An antibody approaching this site faces a mixed chemical problem: the target's helices display arginines and glutamates right beside aromatic and aliphatic side chains, so covering the nonpolar surface also means accommodating charges of both signs. The target is an ArnR1-like winged helix-turn-helix domain-containing protein from unclassified Candidatus Bathyarchaeota.

Target sequence: MRPRRRSRLEILYLILKSCEKGASKTQITYDARINFRISMQYLNLLEERNLVQTQQVGDRSIYKLTEKGSLLLHHLEEAVKLLQADGIPLPGGASTEG

Starting antibody Fv: VH: EVQLVQSGAEVKKPGASVKVSCKASGYTFISALDHWVRQAPGQGLEWIGGIYPYHGEPIYRRKFQGRVTMTADTSTSTVYMELSSLRSEDTAVYYCARSKNGAIAYWGQGTLVTVSS VL: DVQVTQSPSSLSASVGDRVTITCRSSQSSEDPLLSNALSWYLHKPGKAPQLLIYEASNRASGVPDRFSGSGSGTDFTLTISSLQPEDFATYYCMQPYEDVDTFGQGTKVEIK

Backbone model:
């Protein structure tokens, strides 16, 4: 059980990170702390967007990042680093950036 | 581009089973979900369940749990739905379908299953 | 389980009319991927259903721009800005929730 809702971006980050070295669906489900149906829905969308690719190894599917997926992971990591390092407040939905 | 072609119409007696096949052609993703949806005469669309063919993992709506079995043969790009203990209210057109973008984008032509004495 | 209710259940309209159909779910998914994953379908007798809208507001390939979707959370709307003769059909929304996908009961759009 999760005490707070995680954003789509948090879950995507964990999935992309899990796929960095190649991961089975079971490992992804474990690393992202989601259930199987949810992990497959995320993976299907990532596959459709060419952010992950798969390789069959026997009867197992191994998910790896594509070049585009690696780029996305890099940008996500940079965004997290900037937000955490500076402690930049994000006003409640009424962002001052725009 | 993705085409789903289903097996032909079936006439069954109450208590029997029916197995409908759905052969896919065209490009697919390993994580794709194939669905089974039915429509009884005068009724709306009813989701029965689905299967991830390359993982072999079915998911069934609780109403059908225990009466439905979904399987896949990836070597022939075919998925199957078997519904047992048929009743007259199972008379319906059964569709196989495939997800894209979290929605049910590709649909087979439908298979009429008639359950009558 | 989630309950998905469309409104109205049926309506009569003329060619050129603006038509609005609503879809309400009893709960919104806790997973952010699913909470706005509502889709809309058109279904005519003797034909397979056709996807119109995915992810609440995106038109599927080949769907005319008179069809639009909006909404989030538990309340969603399909709008047909100027009804055409080919649009007389039954419309369904579908809400994914947890392990299952649930269709609304349908809205039949008939010729007045």
């Amino acid at each position: 059980m999760r005490p707070r809702r995680r954003s789509r971006l948090e879950i995507l980050y964990l999935i992309l990170k899990s796929c960095e070295k190649g991961a089975s669906k079971t490992q992804i489900t474990y690393d992202a702390r989601i259930n199987f149906r949810i992990s497959m829905q995320y993976l299907n969308l990532l596959e459709e967007r060419n952010l992950v690719q798969t390789q069959q190894v026997g009867d197992r599917s191994i998910y790896k990042l594509t070049e585009k997926g690696s780029l996305l992971l890099h940008h996500l990591e940079e965004a997290v680093k900037l937000l955490q390092a500076d402690g930049i407040p994000l006003p409640g939905g009424a962002s001052t950036e725009g | 581009e993705v085409q789903l072609v289903q097996s032909g119409a079936e006439v069954k007696k109450p208590g029997a089973s029916v197995k409908v096949s759905c052969k896919a052609s065209g490009y697919t993703f390993i994580s794709a979900l194939d669905h089974w949806v039915r429509q009884a005469p005068g009724q709306g669309l009813e989701w029965i369940g689905g299967i991830y063919p390359y993982h072999g993992e079915p998911i069934y709506r609780r109403k059908f749990q225990g009466r439905v079995t979904m399987t896949a043969d990836t070597s022939t790009s075919t998925v199957y739905m078997e519904l047992s203990s048929l009743r007259s209210e199972d008379t319906a057109v059964y569709y196989c379908a495939r997800s894209k973008n979290g929605a049910i984008a590709y649909w087979g032509q439908g298979t009429l299953v008639t359950v009558s004495s | 389980d989630v309950q998905v209710t469309q409104s109205p259940s049926s309506l009569s309209a003329s060619v050129g009319d603006r038509v609005t159909i609503t879809c309400r779910s009893s709960q919104s998914s806790e997973d952010p991927l699913l909470s706005n994953a509502l889709s809309w379908y058109l279904h005519k007798p003797g034909k397979a259903p056709q996807l119109l809208i995915y992810e609440a507001s995106n038109r599927a390939s080949g769907v005319p721009d008179r069809f639009s979707g909006s909404g989030s959370g538990t309340d969603f709307t399909l709008t047909i800005s100027s009804l055409q003769p080919e649009d007389f059909a039954t419309y369904y929304c579908m809400q994914p929730y947890e392990d299952v996908d649930t269709f609304g009961q349908g809205t039949k759009v008939e010729i007045k």

All structures and outcomes here come from computed models of the complex, with nothing measured. Numbering is sequential along each chain and follows no antibody scheme. Antibody residues are marked heavy-chain or light-chain, and each variant is built from, and compared with, the best design so far.

What happens with F to D at heavy-chain position 29 and L to D at light-chain position 34? The phenylalanine rests against target E47 and E48, the leucine against target I38. Predicted binding is far weaker, and no reliable binding arrangement emerges. Placing carboxylates beside acidic and nonpolar surfaces is plausibly costly, though either mutation could be responsible.

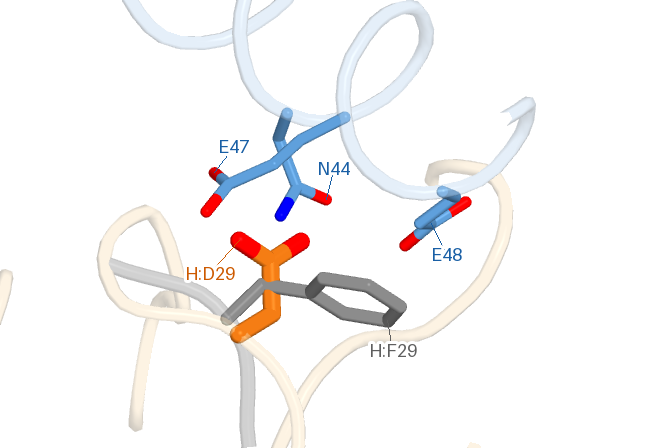
F to D at heavy-chain position 29 is overlaid on the earlier pose, with the old side chain gray, the new one orange and target N44, E47 and E48 blue. In every panel, a dashed line is a polar contact in that particular model; some don't hold up in repeat predictions, and the text doesn't count them.

What about F to S at heavy-chain position 29, beside target E47 and E48, with L to F at light-chain position 33? That leucine contacts target R8, Q41 and Y42. Predicted binding is about the same, so the starting design stays. The serine hydrogen-bonds to target N44 and E47, and the new phenylalanine keeps the leucine's partners. Hydrogen bonds lost elsewhere, to target E48 and Y42, may offset any gain.

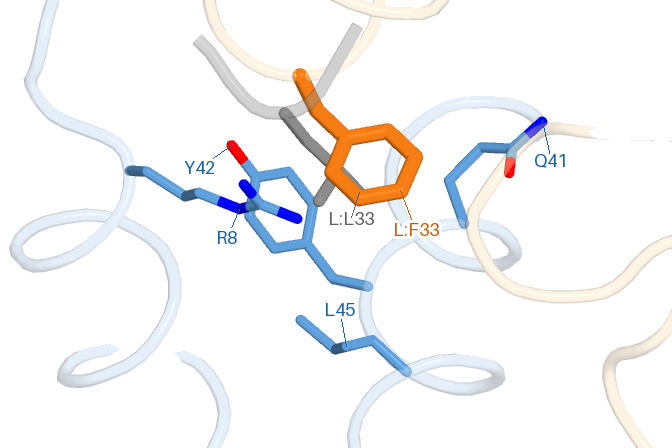
L to F at light-chain position 33 appears with target R8, Q41, Y42 and L45.

How does L to I at light-chain position 33 fare alone, in that same patch of target R8, Q41 and Y42? The modelled interface improves, and the mutation is kept. Isoleucine lies against target I38, Q41 and Y42, while light-chain L34 reaches target Q41 and light-chain E55 forms a salt bridge with target R8. Branching nearer the backbone may seat this loop, CDR-L1, more snugly.

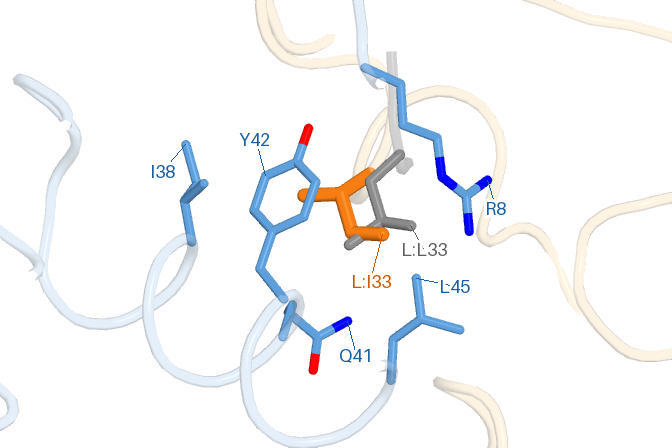
L to I at light-chain position 33 is shown among target R8, I38, Q41 and Y42.

What does H to Y at heavy-chain position 55 do? This CDR-H2 histidine contacts target K25, M40 and Y63, hydrogen-bonding to the last. The variant is more likely to bind, by the model, and becomes the best design so far. Tyrosine retains the hydrogen bond and the packing against target K25 and M40, so the contacts do not readily explain the gain.

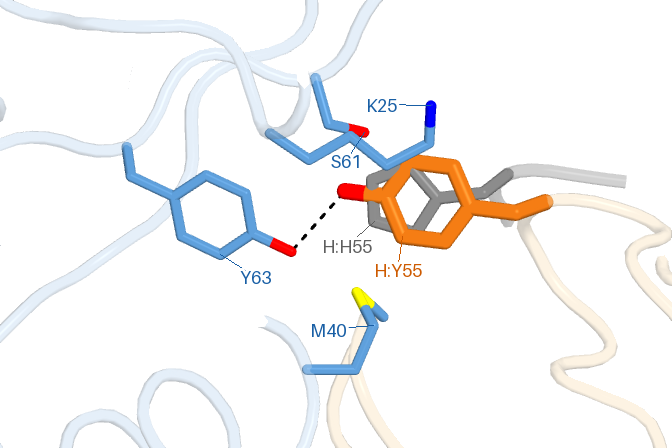
H to Y at heavy-chain position 55 appears beside target K25, M40, S61 and Y63.

And Y to F at heavy-chain position 55, where the tyrosine hydrogen-bonds to target Y63? The modelled interface deteriorates sharply, and tyrosine stays. Phenylalanine touches target K25, M40 and Y63, but the hydrogen bond disappears and the antibody shifts on the target. Since histidine and tyrosine both make that bond, a polar group on the ring seems important.

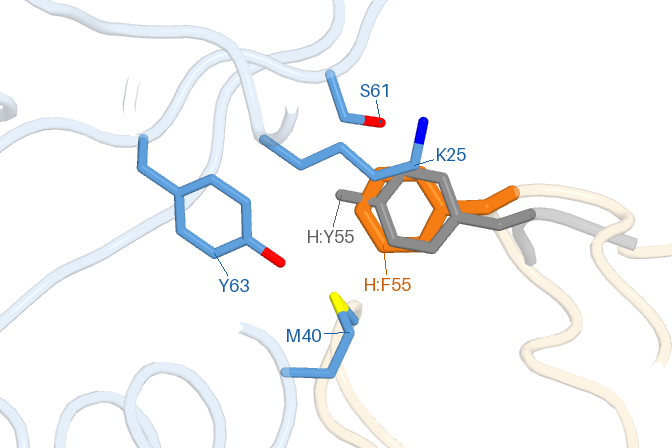
Y to F at heavy-chain position 55 is drawn with target K25, M40, S61 and Y63.

What follows from K to G at heavy-chain position 100 and G to H at heavy-chain position 102? These CDR-H3 residues only graze target E48 and Q41, respectively. Predicted binding is weaker, and both mutations are dropped. Histidine contacts target Q41 and L45 and hydrogen-bonds to the Q41 backbone, while light-chain I33 loses touch with that glutamine. The ring may crowd its neighbours, or the new glycine may loosen the loop.

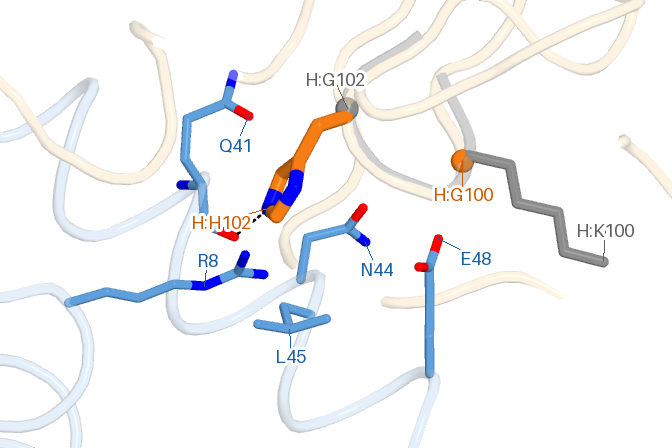
K to G at heavy-chain position 100 and G to H at 102 appear with target Q41, L45 and E48.

Does Y to H at heavy-chain position 54 change anything? The tyrosine has no consistent target partner at this stage. The modelled interface rates much as before, and tyrosine remains. Histidine adds a hydrogen bond to target S61, which may do little more than replace bonds to water.

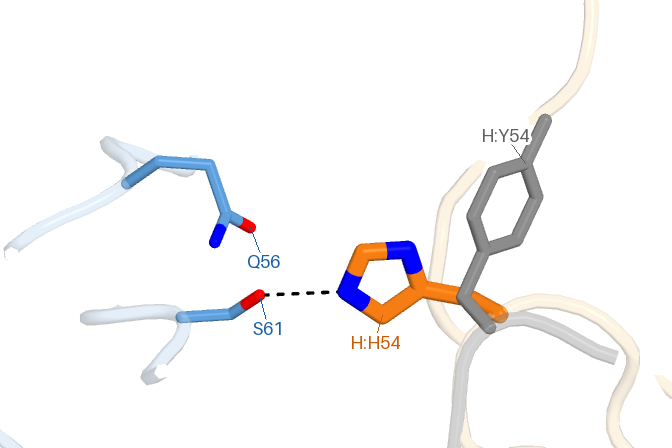
Y to H at heavy-chain position 54 is shown near target Q56 and S61.

How do I to F at light-chain position 33 and D to E at light-chain position 101 fare together? In the current model, the isoleucine touches target R8, I38, Q41 and Y42, and the aspartate pairs with target R37. The variant is far less likely to bind, by the model, and is set aside. Glutamate keeps the salt bridge, but phenylalanine contacts only target Q41 and Y42, and light-chain L34 loses target Q41. Poorer packing fits the earlier preference for isoleucine, although the longer acid may also contribute.

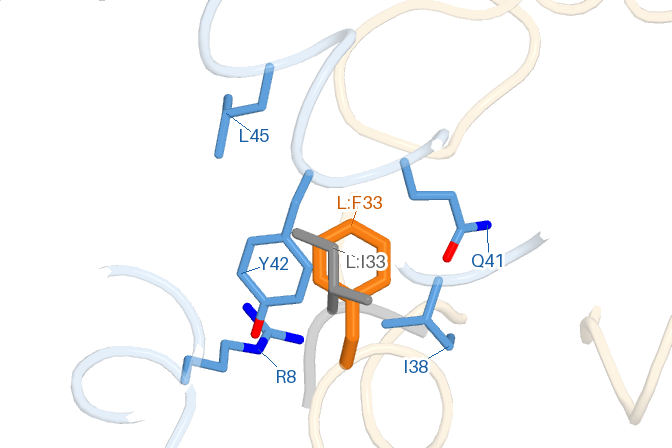
I to F at light-chain position 33 appears among target R8, I38, Q41 and Y42.

What comes of E to W at light-chain position 30, whose glutamate currently forms a salt bridge with target R2? Predicted binding is much weaker, so glutamate stays. Tryptophan finds no lasting partner. Despite some new contacts elsewhere, light-chain D31 and L34 lose target I38, and light-chain I33 loses target Q41, suggesting that the bulky ring disturbs the loop.

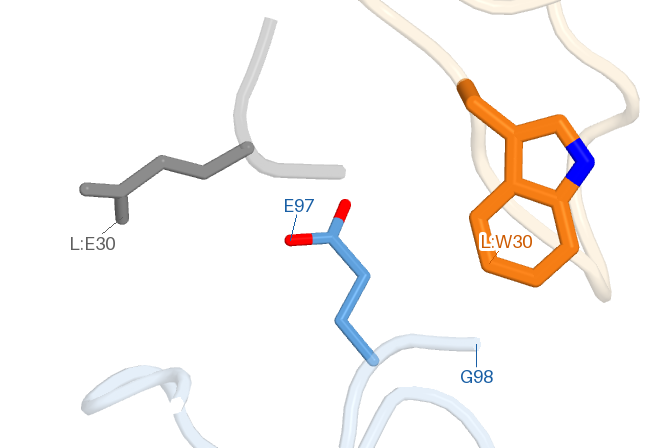
E to W at light-chain position 30 is shown with target E97 and G98, the old antibody overlaid on the new pose.

What about K to R at heavy-chain position 100 with S to E at light-chain position 35? The lysine brushes target E48, and the serine has no regular contact. The modelled interface improves, and both mutations carry forward. Arginine still only brushes target E48, whereas glutamate forms a salt bridge with target R5. Packing is added at target R37 and I38, though light-chain D99 loses its backbone hydrogen bond. The new charge pair is a plausible cause, but neither mutation is tested alone.

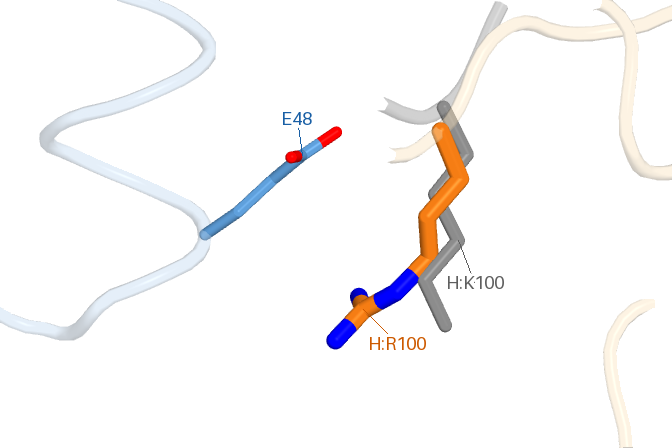
K to R at heavy-chain position 100 is drawn beside target E48.

What happens with G to L at heavy-chain position 102 and Y to G at light-chain position 97? The glycine now has no persistent contact, and the tyrosine just reaches target R37. Predicted binding is stronger, making this the best design so far. Leucine lies against target Q41 and L45, and the new glycine's backbone hydrogen-bonds to target R37 and Q41. Among other shifts, light-chain E55 pairs with target R49 and light-chain D99 regains its bond to target R37. Filling one gap while removing a large ring may allow a closer fit, though the two effects cannot be separated.

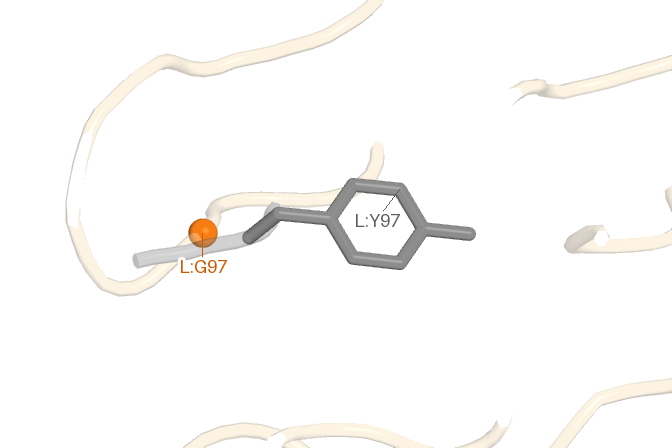
Y to G at light-chain position 97 is shown, with no target residue near enough to draw.

How does the model treat S to T at heavy-chain position 31 with E to S at light-chain position 30? The original serine contacts target L43 and N44 and hydrogen-bonds to E47 and Y63, while the glutamate now only grazes target R5. Predicted binding hardly changes, and neither mutation is kept. Threonine holds target E47, adds M40 and trades the Y63 hydrogen bond for one to N44. The new serine also grazes target R5, and its tolerance suggests that tryptophan's problem there is bulk more than lost charge.

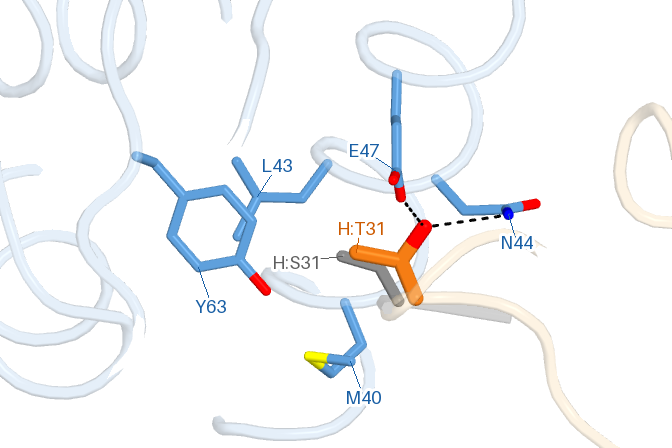
S to T at heavy-chain position 31 appears with target M40, L43, N44, E47 and Y63.

What of Y to F at heavy-chain position 52 and E to D at light-chain position 35? The tyrosine lies against target F36, R37 and M40, hydrogen-bonding to R37, and the glutamate pairs with target R5. The variant is about as likely to bind, by the model, and is not adopted. Ring packing and the salt bridge survive, while the tyrosine's hydrogen bond and that from light-chain G97 to target Q41 go. The ring and the charge seem to matter most.

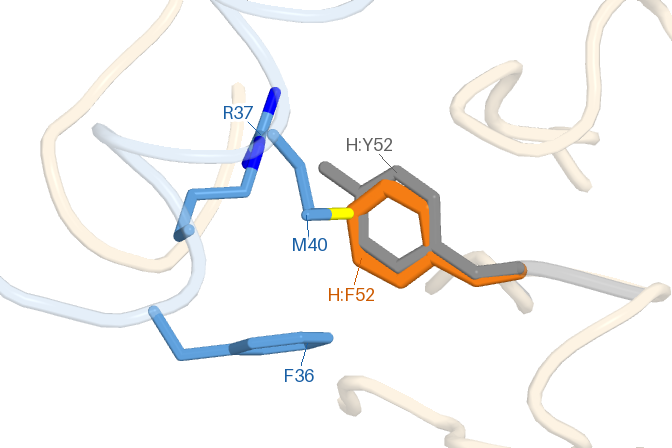
Y to F at heavy-chain position 52 is drawn against target F36, R37 and M40.

What results from R to L at heavy-chain position 100 and D to S at light-chain position 99? The arginine skims target E48, and the aspartate's backbone hydrogen-bonds to target R37. The modelled interface holds level, and the best design so far stands. Leucine settles against target E48, and serine keeps the backbone bond, which presumably needs no acidic side chain.

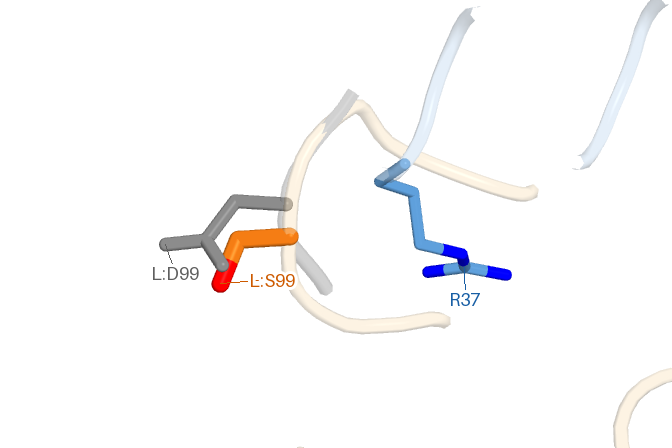
D to S at light-chain position 99 appears beside target R37.

How does S to W at heavy-chain position 31 fare, where serine sits against target L43 and N44 and bonds to E47 and Y63? Predicted binding is far weaker, and serine stays. Tryptophan contacts target M40, T54, S61 and Y63 and hydrogen-bonds to T54, but the serine's bonds are gone. Given that threonine is tolerated, this spot probably suits a small hydroxyl-bearing residue.

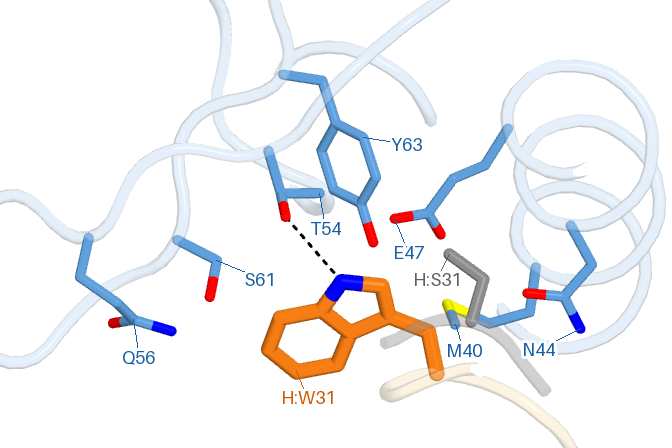
S to W at heavy-chain position 31 is shown among target M40, E47, T54, S61 and Y63.

What does N to F at light-chain position 36 do, where asparagine lightly touches target R8? Predicted binding is essentially unchanged, and asparagine remains. Phenylalanine makes the same glancing contact, suggesting a peripheral position.

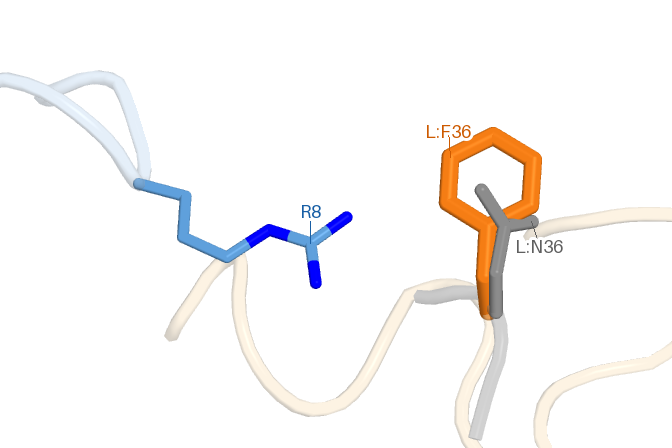
N to F at light-chain position 36 is drawn near target R8.

The best design overall carries heavy-chain Y55, R100 and L102 with light-chain I33, E35 and G97. Its interface is confidently modelled, and its predicted binding is far stronger than the starting design's.

Final sequence: VH: EVQLVQSGAEVKKPGASVKVSCKASGYTFISALDHWVRQAPGQGLEWIGGIYPYYGEPIYRRKFQGRVTMTADTSTSTVYMELSSLRSEDTAVYYCARSRNLAIAYWGQGTLVTVSS VL: DVQVTQSPSSLSASVGDRVTITCRSSQSSEDPILENALSWYLHKPGKAPQLLIYEASNRASGVPDRFSGSGSGTDFTLTISSLQPEDFATYYCMQPGEDVDTFGQGTKVEIK

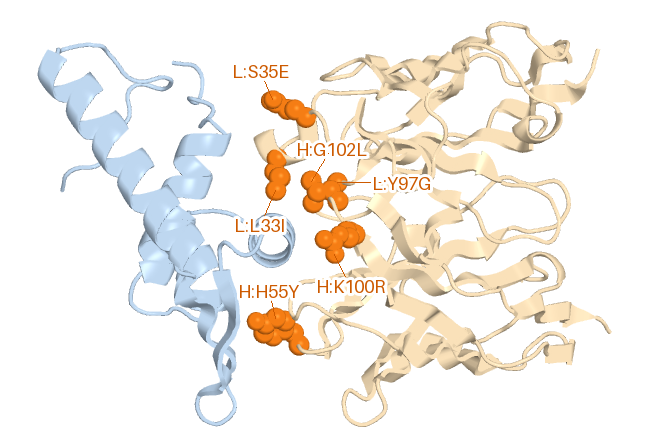
The whole final complex shows the target in pale blue and the antibody in pale orange, with side chains that differ from the start as orange spheres.

On the heavy chain, the predictions favor a small hydroxyl-bearing residue at 31 for target E47, an aromatic ring at 52 against target F36, R37 and M40, and a hydrogen-bonding ring at 55, preferably tyrosine, for target Y63. On the light chain, they favor isoleucine at 33 against target I38, Q41 and Y42, in a design whose acids at light-chain 35, 55 and 101 meet target R5, R49 and R37. Heavy-chain L102 and light-chain G97 are favored as a pair around target Q41.

The predictions disfavor tryptophan at heavy-chain 31 or light-chain 30, and phenylalanine at heavy-chain 55. They also argue against combining heavy-chain D29 with light-chain D34, heavy-chain G100 with H102, or light-chain F33 with E101.